Student: The target is an ANTAR domain-containing protein from Actinomycetota, possibly just one domain of it: MSQRATAHTSRREIDVAVGILVGLRGCSDRAAFDELVGVVRDTGIGIGAIATGLAALASGGSSAGHDEAFAAWGDLVTRRRVLPAAVVS

The starting minibinder is: DSESRREDFKRFAEENIEWASRRLKRTTSPTTKRRIVTIGIELIKAYFDMLVSRYGDDDEEAVEAAAETAAAAVLRLLLLLRRALR

Modelled complex:
């Protein structure tokens, strides 16, 4: 079992991804976590890569897992960005 | 509330083991079998880390119970892999 201190790089990425989904969907952090788990199970891609991919998608960057995150959440992310004209990048 | 969280984790663990079991039946590749179990273990660890992050400072007994659930689930996943590689 990991130490009480943050020892896993995936924990940070997962927390960021959960926060992004909470913000985009207005759901609980548990529901966001469950959604990440569902995508992992559907794609067979590890949860760290999926979480990093979602963060990259949301910020306009690139990473491993980006294409899988786009398949899962591209419409959601795109829909949210269309409303504010000031948000370009 | 604490009891509900323990039951939720146990349910998550059972679902994860069932998912892994179903996926293991759909492949003959030892490499894919190991990947499925690795993903299952990663999901158990991710759930455990979430519980520790959310509740660990306030409830040491809940952390210990979660650690026991996580360890049992990991062992069950490894036993599934051992059987699948036979």
């Amino acid at each position: 079992m990991s130490q009480r201190a943050t020892a896993h790089t995936s924990r940070r990425e997962i927390d960021v991804a959960v926060g992004i989904l909470v913000g985009l969907r207005g759901c609980s952090d548990r529901a966001a976590f469950d959604e990440l788990v569902g995508v992992v199970r559907d794609t067979g891609i590890g949860i760290g890569a999926i979480a990093t991919g979602l963060a990259a998608l949301a910020s306009g960057g690139s990473s491993a897992g980006h294409d899988e995150a786009f398949a899962a959440w591209g419409d959601l992310v795109t829909r949210r960005r269309v409303l504010p004209a000031a948000v370009v990048s | 509330d604490s009891e509900s969280r323990r039951e939720d984790f146990k349910r998550f663990a059972e679902e994860n083991i069932e998912w892994a079991s179903r996926r293991l039946k759909r492949t003959t590749s030892p490499t894919t079998k190991r990947r499925i179990v690795t993903i299952g273990i990663e999901l158990i660890k991710a759930y455990f880390d979430m519980l520790v992050s959310r509740y660990g400072d306030d409830d040491e007994e809940a952390v210990e119970a979660a650690a026991e659930t996580a360890a049992a689930a990991v062992l069950r996943l490894l036993l599934l892999l051992r059987r699948a590689l036979r």

Tutor: Every structure and binding outcome here is a prediction from a modeled interface, not a measurement.

Student: The first step makes W19→D, Y47→W and M50→F in the binder. On the target, W19 rests against R41, Y47 and M50 touch F33, and Y47 also hydrogen-bonds to R30. What happens?

Tutor: The variant is predicted to bind more weakly. D19 forms a salt bridge with target R41 and F50 reaches target V18 and D29, but W47 lacks the hydrogen bond. An oily ring may be a poor neighbor for acidic D29.

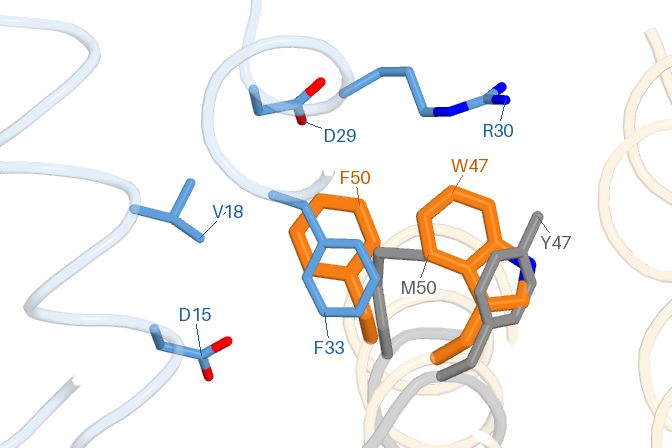
Y47→W and M50→F near target D29, R30 and F33, with old side chains gray, new ones orange and the target's blue. Each close-up shows one of several predicted models, with close polar atoms joined by dashes; a bond that most other predictions lack is treated as absent in the text.

Student: From the start again, what about N16→R, L43→W and D49→P? N16 hydrogen-bonds to target R41, L43 nestles against target V37, V40 and I47, and D49 grazes target R11.

Tutor: Predicted binding is much weaker, and no reliable complex emerges. Each mutation is suspect: arginine could repel target R41, tryptophan could overfill the leucine's space, and proline could disrupt helix 2.

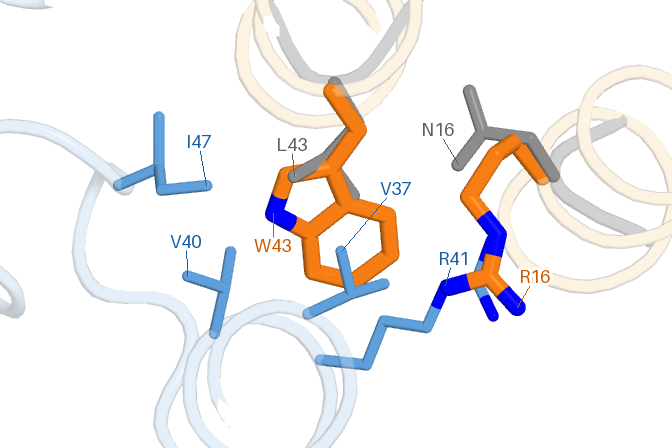
L43→W and N16→R overlaid on the parent's pose, beside target V37, V40, R41 and I47.

Student: How do A46→F, D49→S and R54→H fare? A46 touches target F33, D49 brushes target R11, and R54 pairs with target D29.

Tutor: They come out behind in the prediction. F46 gains target neighbors, including I14 and I47, and S49 hydrogen-bonds to target R11. However, the salt bridge disappears and binder F12 leaves target F33, so the added bulk may disturb the fit.

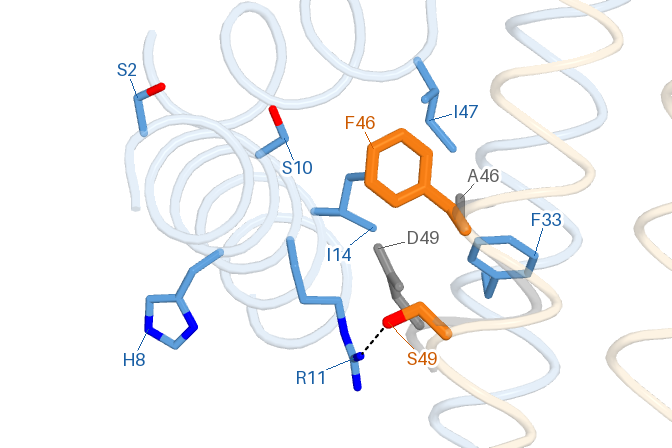
A46→F and D49→S with target R11, I14, F33 and I47.

Student: And N16→L, R23→E and D57→E? N16 bonds to target R41, R23 bonds to that residue's backbone, and D57 has no lasting contact.

Tutor: This is computed to be strongly unfavorable. None of the new residues holds the target. Leucine's side chain cannot hydrogen-bond and glutamate cannot donate to a backbone carbonyl, which probably loosens helix 1.

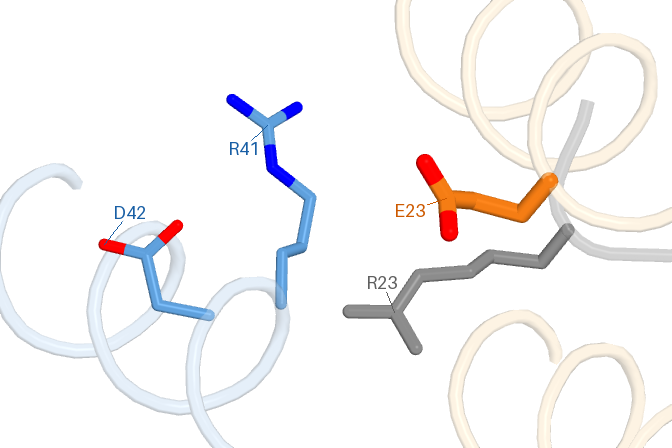
R23→E beside target R41 and D42.

Student: Next come E42→A, S53→P and A67→M. E42 skims target G46 and I47, S53 hydrogen-bonds to target R11, and A67, in helix 3, makes no steady contact.

Tutor: Predicted binding is weaker. A42 only grazes target I47, and M67 finds no partner. P53 gives up the hydrogen bond and may strain helix 2, making it a plausible culprit.

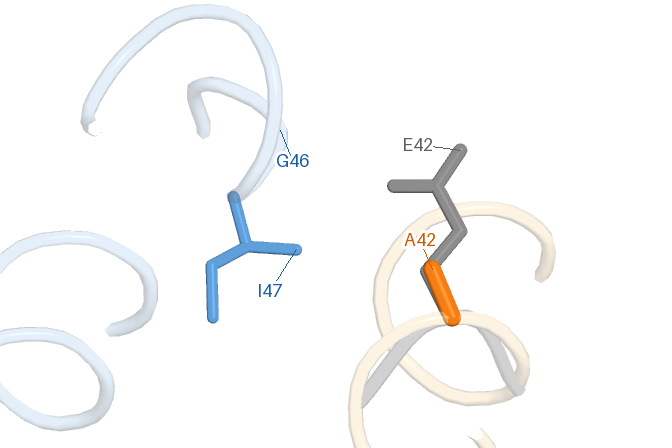
E42→A near target G46 and I47.

Student: What of F12→W, I39→T and Y47→H? F12 lies against target F33 and V37, I39 against target G44, and Y47 against target R30 and F33.

Tutor: The prediction puts this one behind. W12 loses target F33, T39 hardly reaches the target, and H47 keeps only target F33. Thinner hydrophobic packing is a likely cause.

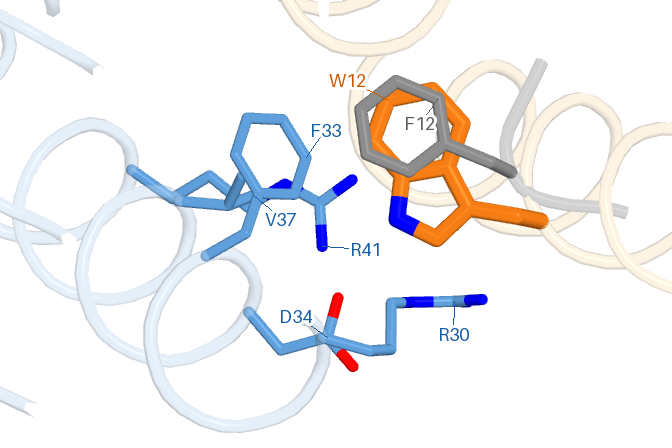
F12→W with target F33, V37 and R41.

Student: Suppose we take K45→E, M50→R and R86→Q. Only M50 has a steady contact, with target F33.

Tutor: That design is predicted to bind more tightly and becomes the parent. R50 keeps target F33, adds V18, and forms salt bridges with target D15 and D29. Arginine seems well suited, with a greasy stem for the ring and a positive tip for the acids. E45 and Q86 make no steady contact, though their contribution cannot be separated.

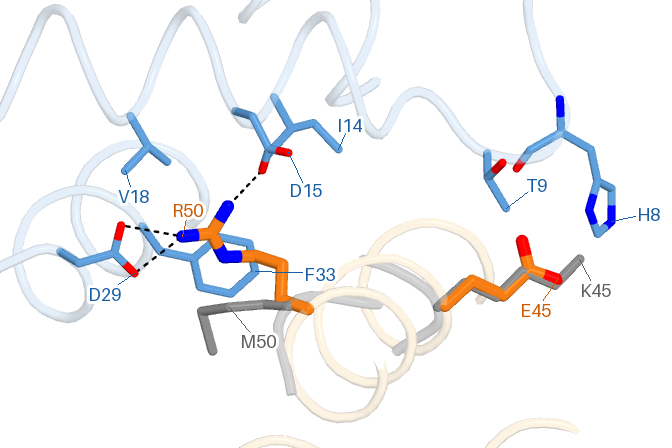
M50→R and K45→E with target D15, V18, D29 and F33.

Student: On this parent, what do E15→T, R23→D and R54→I do? E15 pairs with target R41, R23 bonds to the backbone of target R41 and D42, and R54 now just brushes target D29.

Tutor: They are computed to be unfavorable. The salt bridge and both backbone bonds vanish, as do hydrogen bonds from binder W19 and S53. Aspartate is short and may be repelled by target D42.

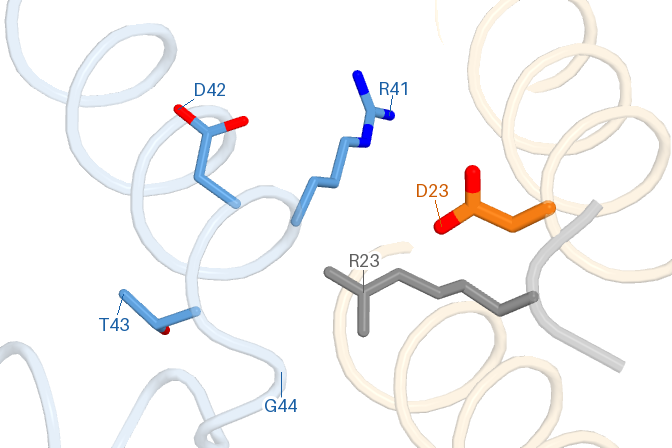
R23→D beside target R41, D42, T43 and G44.

Student: Consider N16→D, R23→K and Y47→Q. The first two old residues hydrogen-bond around target R41, while Y47 bonds to target R30 and leans on F33.

Tutor: Predicted binding is about the same, so the parent stays. D16 and K23 make only glancing contact, and Q47 keeps just target F33. These hydrogen bonds appear dispensable here, perhaps because the new charges still complement target R41 and D42.

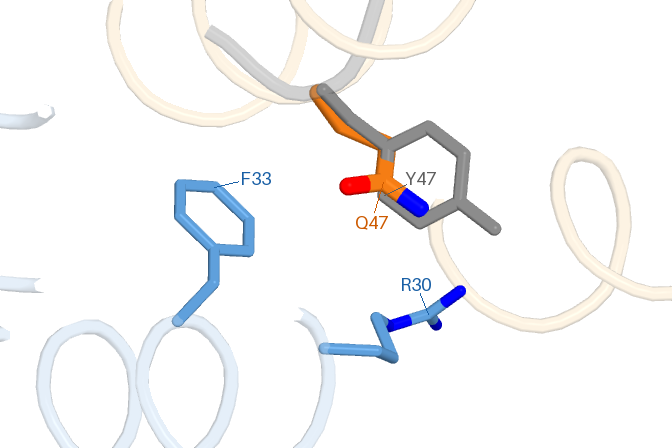
Y47→Q with target R30 and F33.

Student: How about N16→T, I39→V and L78→R? N16 bonds to target R41, I39 covers the target's G44–G46 loop, and L78 has no lasting contact.

Tutor: This comes out ahead in the prediction, and all three mutations carry forward. T16 keeps the hydrogen bond, V39 rests on target G46, and R78 finds no partner. Binder A46 gains target I47, while binder D8 loses its salt bridge to target R30. The helices may settle differently, but the contacts do not clearly explain the gain.

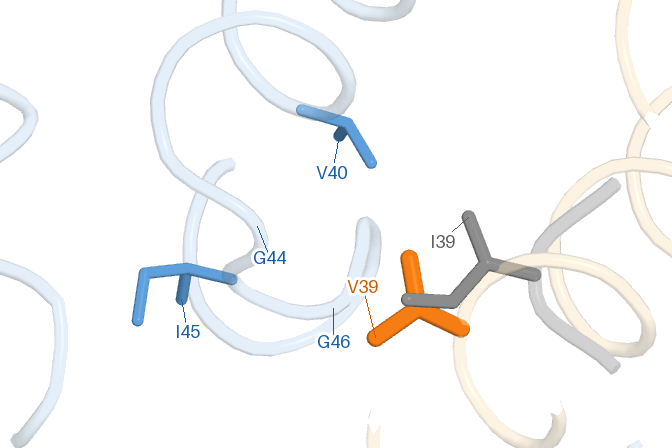
I39→V beside target V40, G44, I45 and G46.

Student: From that parent, what follows F48→Y, D49→S and R54→K? D49 grazes target A7 and R11, and the others make no steady contact.

Tutor: The prediction is essentially unchanged, and the parent is kept. S49 settles against target R11 and K54 pairs with target D29. That salt bridge may add little because binder R50 already engages the same acid.

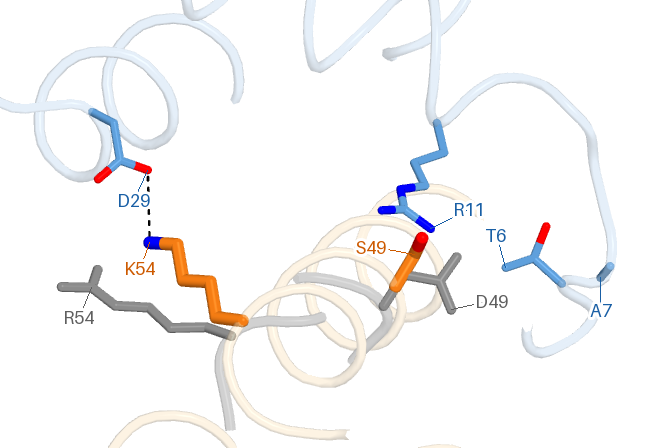
D49→S and R54→K with target A7, R11 and D29.

Student: Then F12→Y, W19→Q and S53→W? F12 touches target F33 and V37, W19 rests on target R41 and bonds to its backbone, and S53 bonds to target R11.

Tutor: The variant is predicted to bind more weakly. Y12 and Q19 preserve those contacts, but W53 trades its hydrogen bond for packing, and binder R23 lets go of target D42. Glutamine may also cover the target's arginine less well than a broad ring.

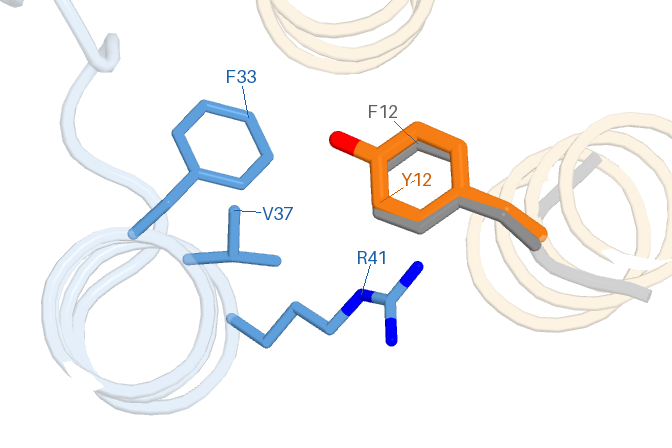
F12→Y with target F33, V37 and R41.

Student: What happens with V39→T, L43→Y and S53→P? V39 touches target G46, L43 sits among target V37, V40 and I47, and S53 bonds to target R11.

Tutor: It falls far behind in the prediction, with no trustworthy pose. T39 and P53 each appeared in milder setbacks, so either their costs add up or tyrosine is too large and polar for this hydrophobic patch.

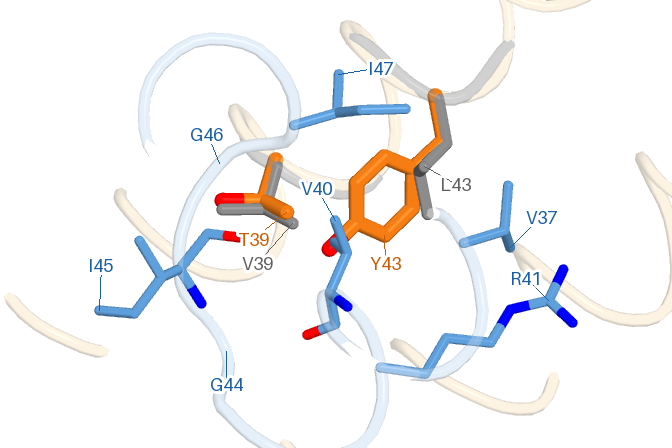
L43→Y and V39→T overlaid on the parent's pose, near target V37, V40, G46 and I47.

Student: And T16→D, W19→E and E45→V? T16 and W19 both hold target R41, while E45 skims target A7.

Tutor: Predicted binding is far weaker. D16 and E19 scarcely reach target R41, V45 has no steady partner, and binder R23 and S53 each lose a hydrogen bond. Since D16 was tolerated earlier, losing tryptophan looks more damaging. Opposite charge alone seems a poor substitute for its packing.

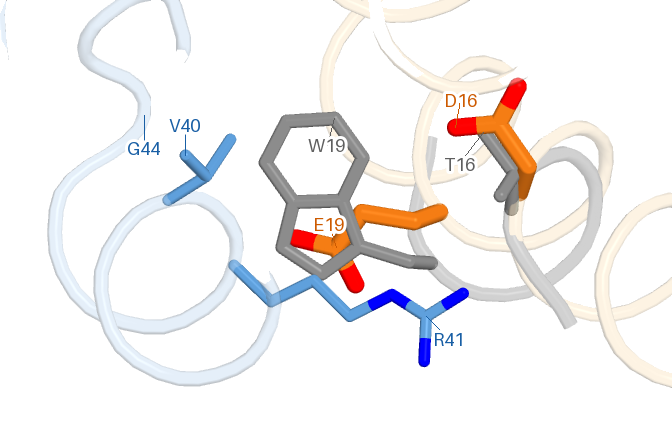
W19→E and T16→D around target R41.

Student: Take F12→A, E15→L and R23→Q, all in helix 1. F12 covers target F33 and V37, E15 pairs with target R41, and R23 bonds to the backbone of target R41 and D42.

Tutor: The combination is computed to be highly unfavorable, and its placement is uncertain. Removing a ring and two complementary charges probably leaves that helix too little to hold with.

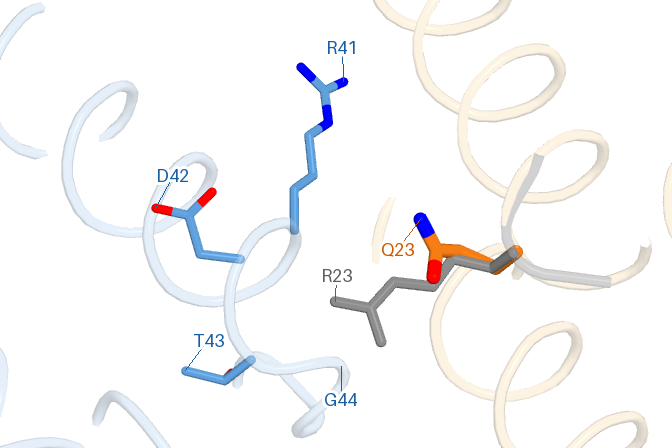
R23→Q overlaid on the parent's pose, beside target R41, D42, T43 and G44.

Student: What about F12→Y, V39→I and D49→E? On the target, F12 touches F33 and V37, V39 touches G46, and D49 brushes A7 and R11.

Tutor: This comes out level in the prediction, so nothing carries forward. Y12 keeps both partners, I39 spans the target loop, and E49 meets target A7. Binder A46 loses target I47 and binder S53 its hydrogen bond. Such conservative swaps appear tolerable, which also cautions against crediting valine for the earlier gain.

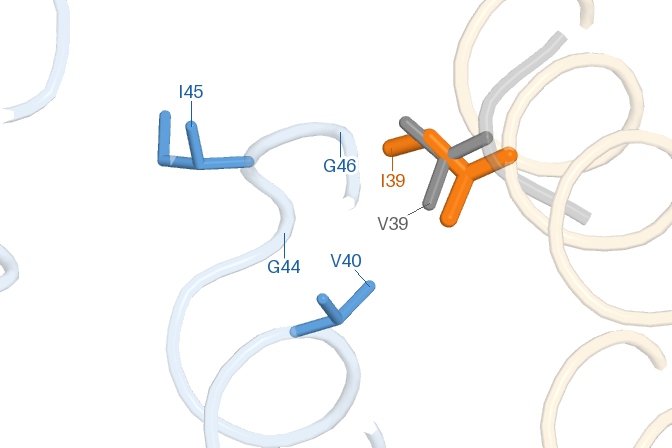
V39→I beside target V40, G44, I45 and G46.

Student: How do D8→Q, R23→Y and L43→F do? D8 grazes target R30, R23 bonds to the backbone of target R41 and D42, and L43 contacts target V37, V40 and I47.

Tutor: The design is predicted to bind much more weakly, with no dependable pose. Every aromatic tried at binder position 43 shares this result, suggesting limited room, though losing R23 could matter too.

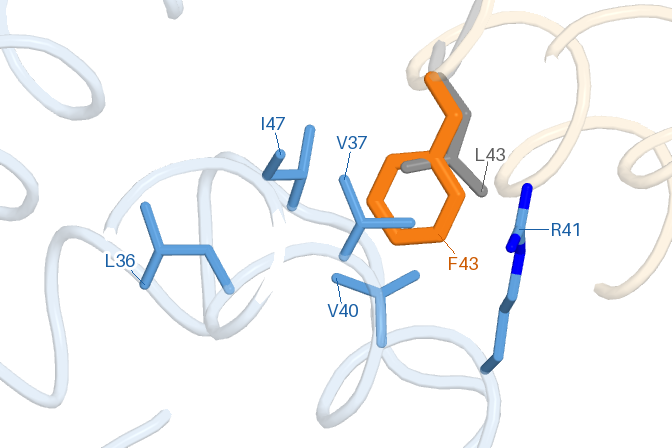
L43→F overlaid on the parent's pose, near target V37, V40 and I47.

Student: And E15→D, A46→F and D49→N? E15 pairs with target R41, A46 touches target F33 and I47, and D49 skims target A7 and R11.

Tutor: Predicted binding is much weaker. The shorter acid loses the salt bridge, N49 only grazes target R11, and F46 leaves target F33 for R11 and I14. Binder D8 regains its salt bridge, but binder S53 loses its hydrogen bond. Short reach and crowding may both contribute.

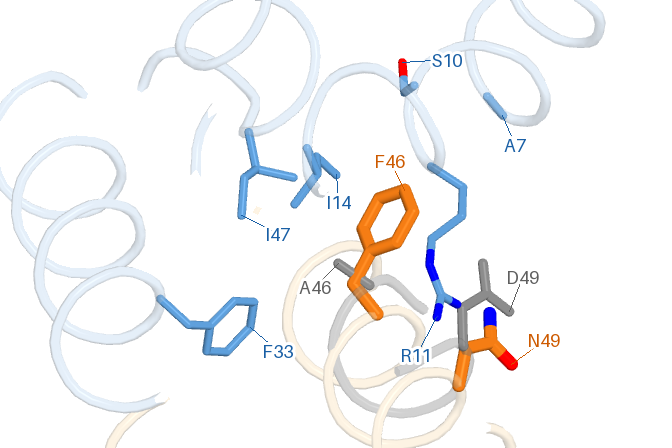
A46→F and D49→N with target R11, I14, F33 and I47.

Student: Which design is best overall?

Tutor: The one carrying N16→T, I39→V, K45→E, M50→R, L78→R and R86→Q. It is predicted to bind more tightly than the start, with a confidently modeled interface: DSESRREDFKRFAEETIEWASRRLKRTTSPTTKRRIVTVGIELIEAYFDRLVSRYGDDDEEAVEAAAETAAAAVLRLRLLLRRALQ

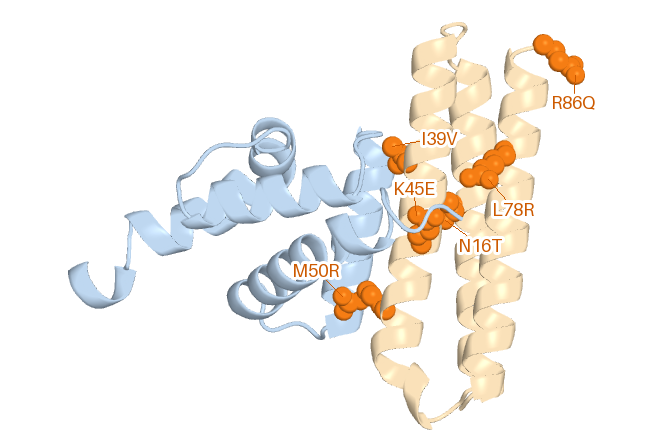
The final complex, with the target pale blue, the binder pale orange, and side chains that differ from the start as orange spheres.

Student: So what does this target want from a binder?

Tutor: The mutations came in groups, so single-position lessons are inferences. Against target F33, V37, V40 and I47, the predictions favor snug hydrophobic packing: phenylalanine or tyrosine at binder position 12, leucine at 43 and alanine at 46. Valine or isoleucine at 39 suits the target's neighboring loop.

Around target R41 and D42, they favor glutamate at binder position 15, a small polar residue such as threonine at 16, tryptophan at 19 and a positive side chain at 23. Arginine at 50 matches target D15 and D29, and serine at 53 can bond to target R11.

They disfavor aromatics at binder positions 43 and 46, acids at 19 and 23, and proline in helix 2. Extra contacts alone do not ensure stronger predicted binding.